Designing a minibinder against the ribosomal silencing factor RsfS

RsfS is a bacterial protein that binds the large ribosomal subunit and keeps it from joining the small one.

Target sequence: MNDTKILIEKIKEGIQEKKGKNIIIADLTSIEDTICKYFVICQGNSPSQVNAIVDSVKEFAREGADSKPTAIDGLRNAEWVAMDYSDVLVHVFLPEVRSFYNLEHLWADAKLTQIPDLD

The site includes strand residues such as Phe39, Asp73 and Trp80, a helical stretch from Phe100 to Leu106, and neighboring loops. A 90-residue minibinder meets this surface with two helices.

Starting binder sequence: SRKEIFKLLNKLISKVIRVLSEFKNEEDREKFIIDMQKEFFELIDLGRELREKKKKGEDAEEVEKKIEEKIKEAFKIIKEAKKKEKKENQ

In silico complex, binder last:
């Protein structure tokens, strides 16, 4: 089993635990000469929920994949938080900020998988 | 190369996030958002052009250069915003 795939699964579970929405996994593994292999992008409806999602992702990645982020940016305002897990970059947005940047479309060749929202 | 472009984009994204959190003047923040949104829309359009050229087996070197230049322009916007914030804090 691929350690990066385990990490992505735990990140997804952490997002879902705090009701993160519109989860997209961008797979860059078919693209030559990339350093990062995956983006995980999601949203929370408030800065408070964005923080809760970030904390949950940290917990699930640590406990389920023995992984710590090497860097986290954006916690001060919690409008757009980026979490660097080396092979995986996690982005947690407020919805309006997400629509401004369309980050998942920056890599036109990436394979995008949308994870259905939990009810 | 795509590896170099990827590194530049990740660096750009990290700096955008940090600058957005540092503004004290809301009008300056809104201008920065609008300016940076334009840059990201253009980068997305260039990414589509790159994809189309690769699908057709065409040379993509010029599009890759345009992407690198656009990223550098985006870094200039960040540099100008940081200069303005320092000036207002003094």
């Amino acid at each position: 089993m691929n350690d990066t795939k385990i990490l992505i699964e735990k990140i997804k579970e952490g997002i879902q635990e705090k009701k993160g929405k519109n989860i997209i996994i961008a797979d860059l593994t078919s693209i030559e000469d990339t350093i990062c292999k995956y983006f995980v992008i999601c949203q929370g409806n408030s800065p408070s929920q964005v923080n809760a999602i970030v904390d949950s992702v940290k917990e699930f990645a640590r406990e389920g994949a023995d992984s710590k982020p090497t860097a986290i940016d954006g916690l001060r305002n919690a409008e757009w938080v980026a979490m660097d897990y080396s092979d995986v970059l996690v982005h947690v947005f407020l919805p309006e900020v997400r629509s401004f940047y369309n980050l998942e479309h920056l890599w036109a060749d990436a394979k995008l998988t949308q994870i259905p929202d939990l009810d | 190369s795509r590896k170099e472009i990827f590194k530049l984009l990740n660096k750009l994204i990290s700096k955008v996030i940090r600058v957005l959190s540092e503004f004290k003047n809301e009008e300056d923040r809104e201008k920065f958002i609008i300016d940076m949104q334009k840059e990201f829309f253009e980068l997305i359009d260039l990414g589509r052009e790159l994809r189309e050229k690769k699908k057709k087996g065409e040379d993509a070197e010029e599009v890759e250069k345009k992407i690198e230049e656009k990223i550098k322009e985006a870094f200039k916007i960040i540099k100008e915003a940081k200069k303005k914030e320092k000036k207002e804090n003094q």

All structures and binding outcomes here are computational predictions, and none has been measured. Each trial changes the baseline, meaning the best design so far.

Trial 1. K3E replaces the binder's Lys3, which lies on the first helix against the target's Asp33. The variant ranks lower than the baseline, and no reliable binding arrangement emerges for it. A plausible cause is charge reversal, which would put one carboxylate beside another. Lys3 stays.

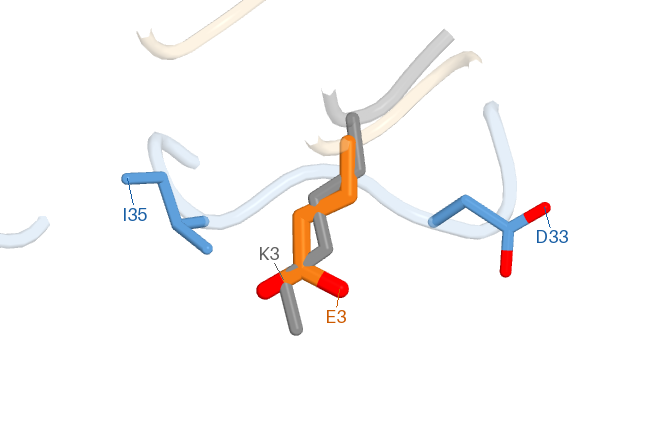
K3E near the target's Asp33 and Ile35, with the old side chain in gray, the new one in orange and target residues in blue. Each close-up shows one of several predicted models, with close polar atoms joined by dashes; some don't hold up in repeat predictions, and the text doesn't count them.

Trial 2. R29Y alters the second helix, where the binder's Arg29 forms a salt bridge with the target's Glu79. Predicted binding is essentially unchanged. The tyrosine hydrogen-bonds to the same glutamate, suggesting that a long neutral donor can stand in for the charge. The baseline keeps arginine.

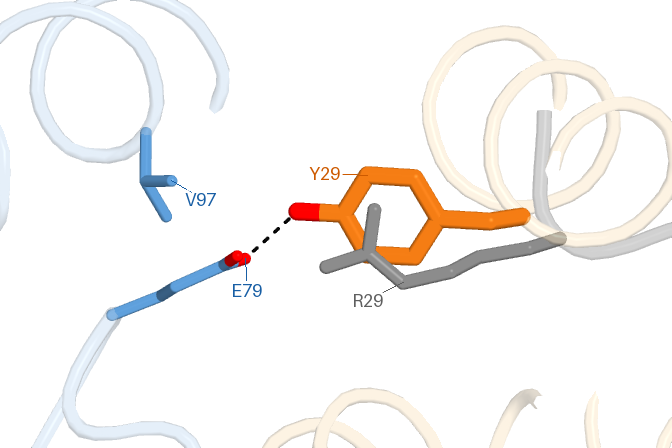
R29Y with the target's Glu79 and Val97.

Trial 3. R29Q puts glutamine in place of the same arginine, the partner of the target's Glu79. This design scores below the baseline and is not adopted. Its placement on the target is uncertain. Since tyrosine is tolerated, lost charge alone is an unlikely explanation, and glutamine may simply be too short to reach.

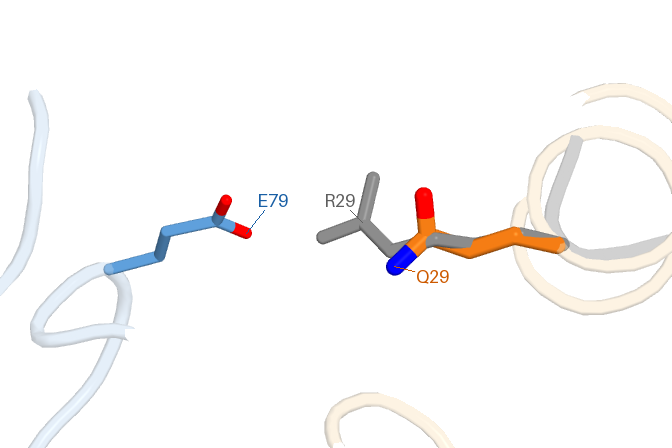
R29Q, superimposed on the earlier design's pose, with the target's Glu79.

Trial 4. F6Y adds a hydroxyl to Phe6, a first-helix residue that packs against the target's Leu28, Thr34, Cys36, Phe39 and Trp107. Predicted binding is improved, and this becomes the baseline. The ring keeps Trp107 but now touches Ile31 and Asp109, and the tyrosine hydrogen-bonds to the backbone of Ala108 and to both backbone and side chain of Asp109. The binder's Leu50, Arg51 and Lys54 gain contacts with the same loop, while its Lys7, Ser14 and Met36 lose contacts elsewhere. Tyrosine probably suits this spot because it serves both a hydrophobic patch and the polar loop beside it.

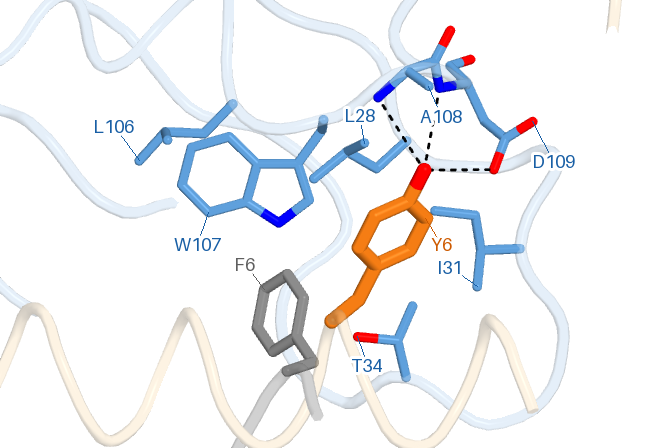
F6Y among target residues including Ile31, Trp107, Ala108 and Asp109.

Trial 5. Q37H exchanges Gln37, on the second helix, which rests on the target's Phe100 and Tyr101. The two designs rank about equally, so glutamine remains. Histidine still packs against Phe100 and hydrogen-bonds to its backbone, but leaves Tyr101, which the binder's Val16 and Met36 now touch. The trade appears to be even.

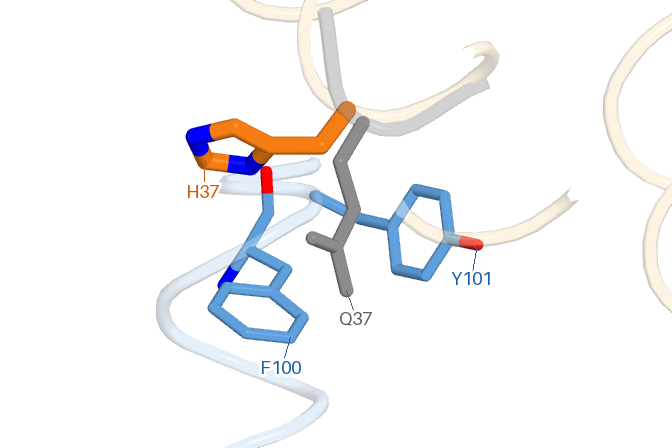
Q37H beside the target's Phe100 and Tyr101.

Trial 6. R2L removes Arg2, at the start of the first helix, which makes a salt bridge with the target's Asp109. Predicted binding is reduced. Leucine finds no lasting contact, and the binder's Lys54 also loses touch with Asp109. A short hydrocarbon side chain presumably has little to offer this acidic residue. Arg2 is retained.

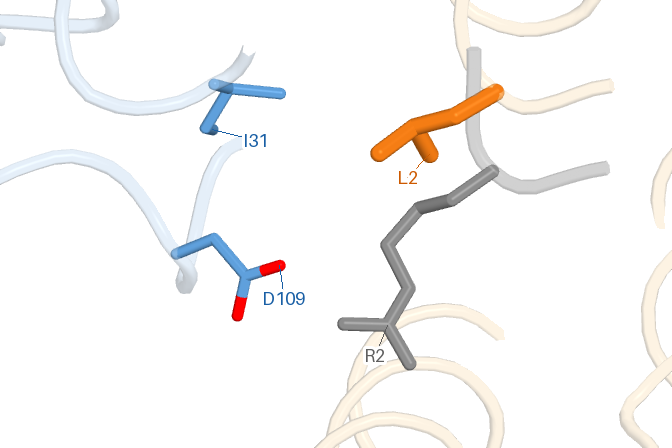
R2L near the target's Ile31 and Asp109.

Trial 7. L43K places a charge on the second helix at Leu43, which only grazes the target's Leu106. The variant ranks far lower and is set aside. Its bound structure cannot be placed with confidence, so any explanation is tentative: leucine may support the binder's own packing, or a charge may sit poorly beside this nonpolar surface.

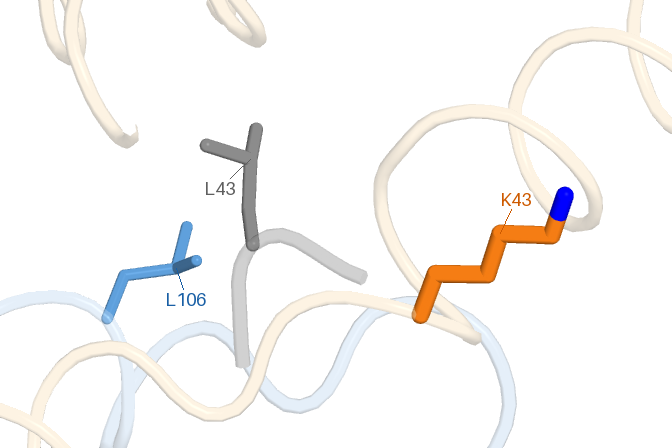
L43K, overlaid on the earlier design's pose, with the target's Leu106.

Trial 8. S21D changes Ser21, on the first helix, which makes only marginal contact with the target's Arg76. The result scores above the baseline and takes its place. Aspartate hydrogen-bonds to the target's backbone from Gly74 through Asn77 and to the Asn77 side chain, and it packs against Gly74 and Arg76. The neighboring binder residue, Leu20, gains a backbone hydrogen bond to Asn77. A short carboxylate is a good acceptor for a run of backbone NH groups, which likely explains the gain.

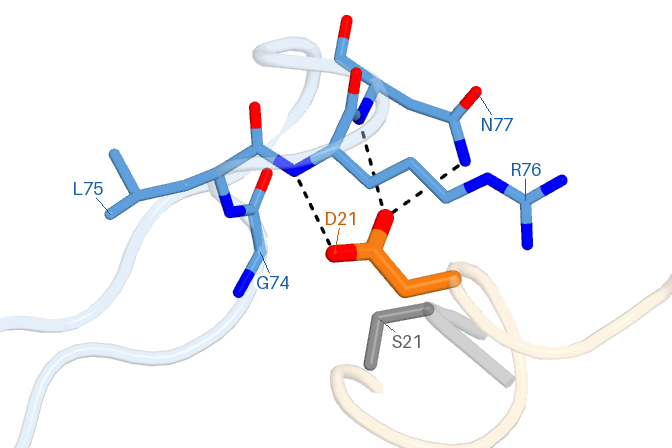
S21D at the target loop formed by Gly74, Leu75, Arg76 and Asn77.

Trial 9. L43K is now applied to the baseline carrying Tyr6 and Asp21, where Leu43 still just brushes the target's Leu106. Predicted binding is greatly reduced, as before. Lysine makes no persistent target contact, and the binder's Leu9 and Arg51 lose their contacts with the target's Trp107. This suggests a disturbance of the surrounding packing, and leucine stays.

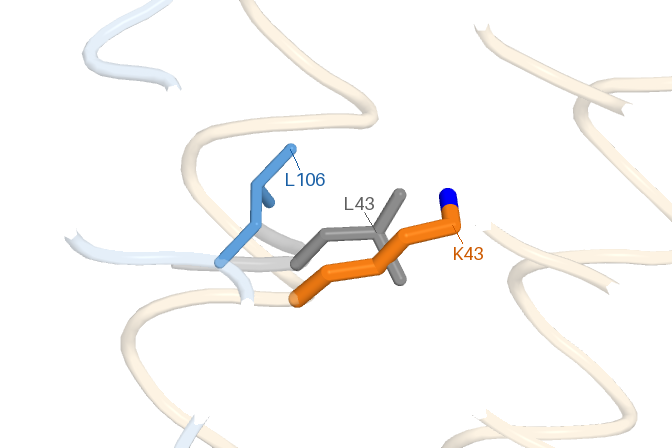
L43K next to the target's Leu106.

Trial 10. N10Q lengthens Asn10, a first-helix residue that lies against the target's Phe39. The ranking hardly moves. Glutamine contacts the target's Leu89 instead, while the binder's Val16 and Leu20 come away from Trp80. The extra methylene seems to shift contacts without net benefit, and asparagine is kept.

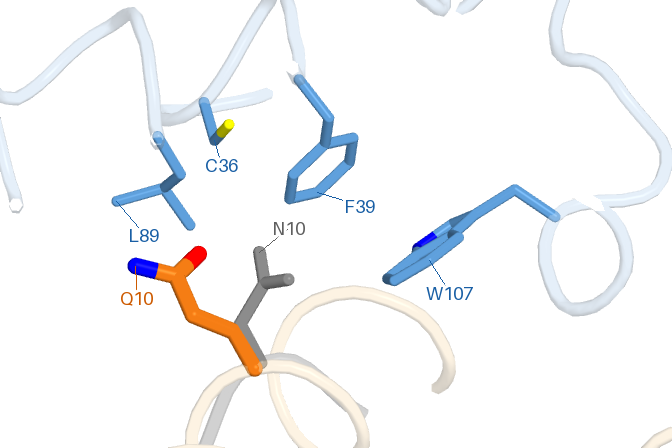
N10Q with the target's Cys36, Phe39, Leu89 and Trp107.

Trial 11. L43Y substitutes an aromatic ring for the leucine that lightly touches the target's Leu106. It ranks lower than the baseline. Tyrosine does pack against Leu106, but the binder's Leu50 loses the target's Ala108, and Arg51 loses its hydrogen bond to the Trp107 backbone. With both lysine and tyrosine disfavored, the position probably needs a compact nonpolar side chain to keep the helix seated. Leu43 remains.

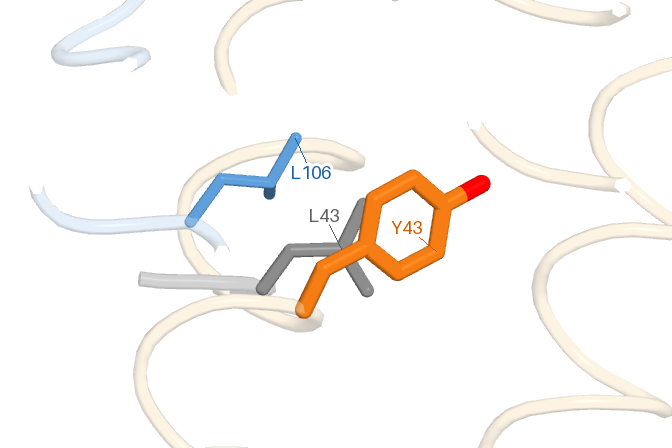
L43Y beside the target's Leu106.

Trial 12. G47M+R51M changes two second-helix residues. Gly47 is barely in contact with the target's Ala108, while Arg51 packs against Ala108 and hydrogen-bonds to the backbone of Trp107 and Ala108. Together the changes score below the baseline, and neither is kept. Met47 only skims Leu106 and Ala108, and Met51 packs against Ala108 and Asp109 without the arginine's hydrogen bonds. The binder's Tyr6 also loses its bonds to this loop's backbone. Lost polar contacts are a likely cause, though the effect cannot be assigned to either change alone.

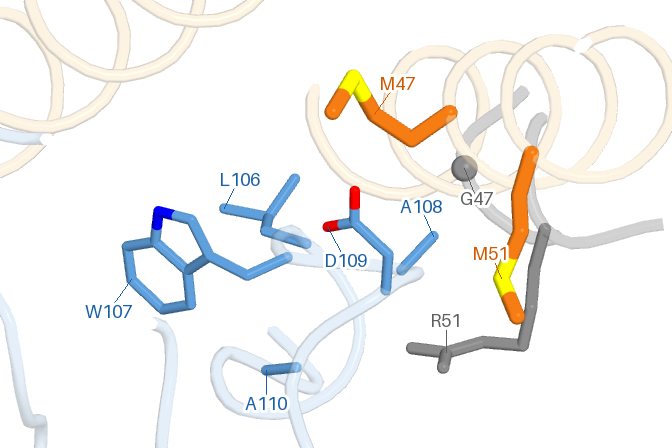
G47M+R51M along the target segment from Leu106 to Ala110.

Trial 13. I13E puts a carboxylate on the first helix at Ile13, which sits among the target's Trp80, Leu103 and Trp107. Predicted binding is reduced, so isoleucine stays. Glutamate keeps these neighbors and even adds a hydrogen bond to Trp107. That bond probably cannot repay the cost of stripping water from a charge in such hydrophobic surroundings.

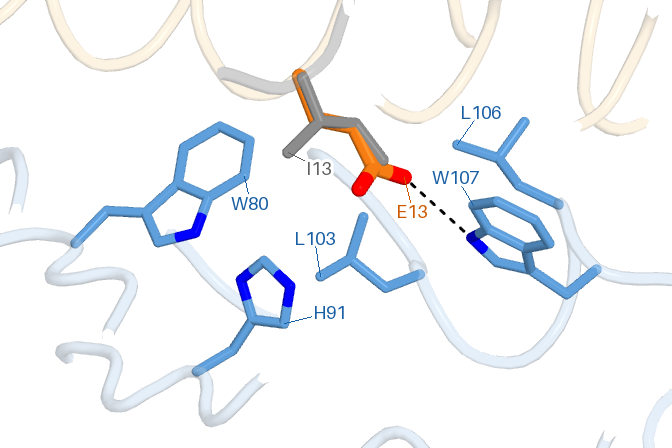
I13E among the target's Trp80, His91, Leu103, Leu106 and Trp107.

Trial 14. I33G+G47S pairs changes on the second helix, where the binder's Ile33 grazes the target's Tyr101 and Gly47 grazes Ala108. The pair ranks higher and becomes the baseline. Gly33 has only faint contact with Phe100 and Tyr101, whereas Ser47 hydrogen-bonds to the backbone of Leu106 and Ala108. The binder's Gln37 gains a hydrogen bond to the Phe100 backbone, Phe40 reaches Trp80, and Ile44 reaches His105. A small hydroxyl may fit the gap beside the loop, and losing the isoleucine may let the helix settle, but neither change is tested alone.

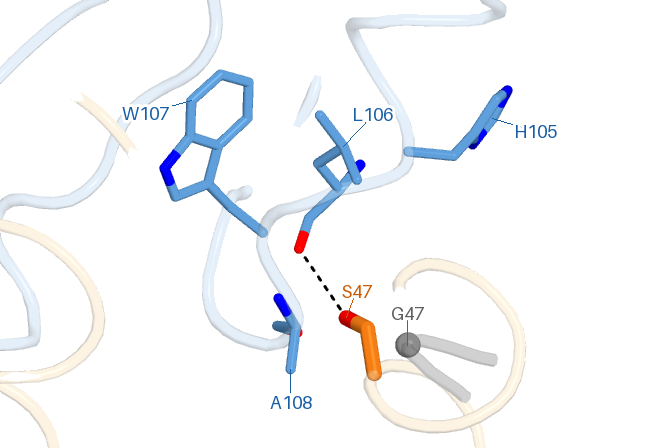
G47S with the target's His105, Leu106, Trp107 and Ala108.

Trial 15. F40Y adds a hydroxyl to Phe40, on the second helix, which packs against the target's Trp80, Tyr101 and Leu106. This variant scores far below the baseline. Tyrosine keeps Trp80 and Tyr101, loses Leu106 and forms no hydrogen bond to the target. The contacts alone do not explain so large a drop, but the hydroxyl may be buried without a partner, unlike that of the binder's Tyr6. Phenylalanine is retained.

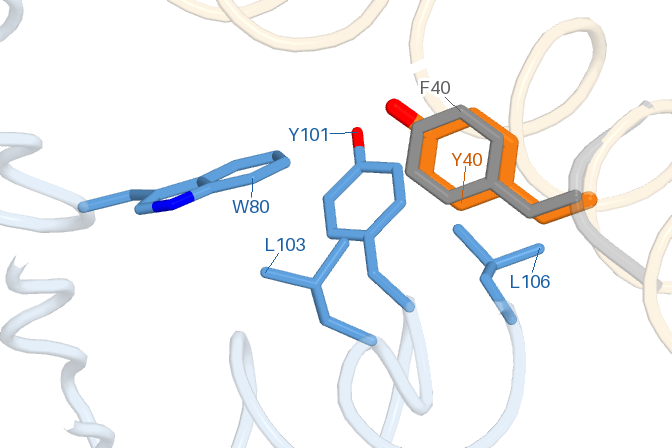
F40Y with the target's Trp80, Tyr101, Leu103 and Leu106.

Trial 16. L20M replaces Leu20, on the first helix, which rests against the target's Trp80. Predicted binding is about the same. Methionine touches Tyr101 instead, and the binder's Phe40 loses contact with Leu106. Either nonpolar side chain appears adequate, and the baseline stands.

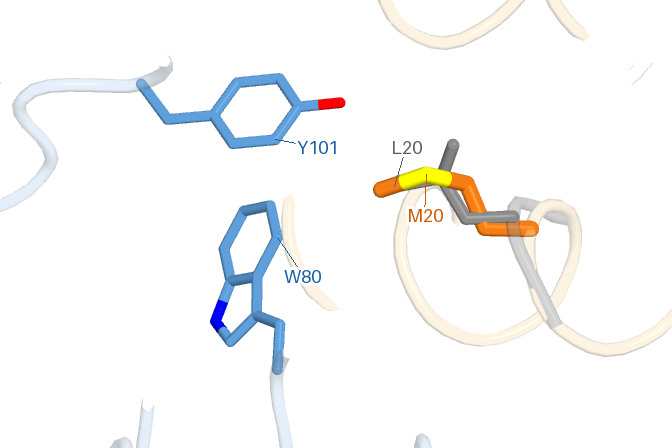
L20M near the target's Trp80 and Tyr101.

The best design overall carries F6Y+S21D+I33G+G47S. It ranks far higher than the starting binder, and its interface is predicted with confidence.

Final binder sequence: SRKEIYKLLNKLISKVIRVLDEFKNEEDREKFGIDMQKEFFELIDLSRELREKKKKGEDAEEVEKKIEEKIKEAFKIIKEAKKKEKKENQ

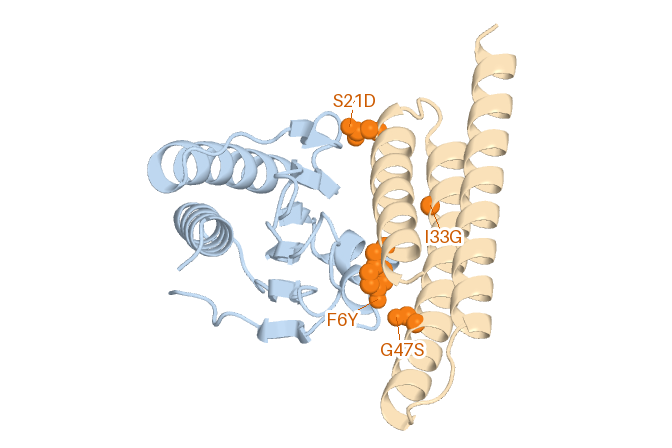
The final complex, with the target in pale blue, the binder in pale orange and the side chains that differ from the start as orange spheres.

The predictions favor a nonpolar center flanked by hydrogen bonds to the target's loops. In the center, the binder's Ile13 and Phe40 cover the patch formed by the target's Trp80, Tyr101, Leu103, Leu106 and Trp107. Leucine is preferred at binder position 43 despite its slight contact, and position 20 accepts leucine or methionine.

On one flank, the binder's Asp21 engages the target backbone from Gly74 to Asn77. On the other, Tyr6, Ser47 and Arg51 bond to the backbone from Leu106 to Asp109, although the support for Ser47 is shared with Gly33, and Arg51 is never changed alone. The target's acidic rim favors the binder's Arg2 by Asp109, Lys3 by Asp33, and a long donor at position 29 by Glu79.

The predictions argue against charge at binder positions 13 and 43, tyrosine at 40 or 43, leucine at 2, an acid at 3, glutamine at 29, and paired methionines at 47 and 51. Added polar groups fare best where the target's loops offer them backbone partners.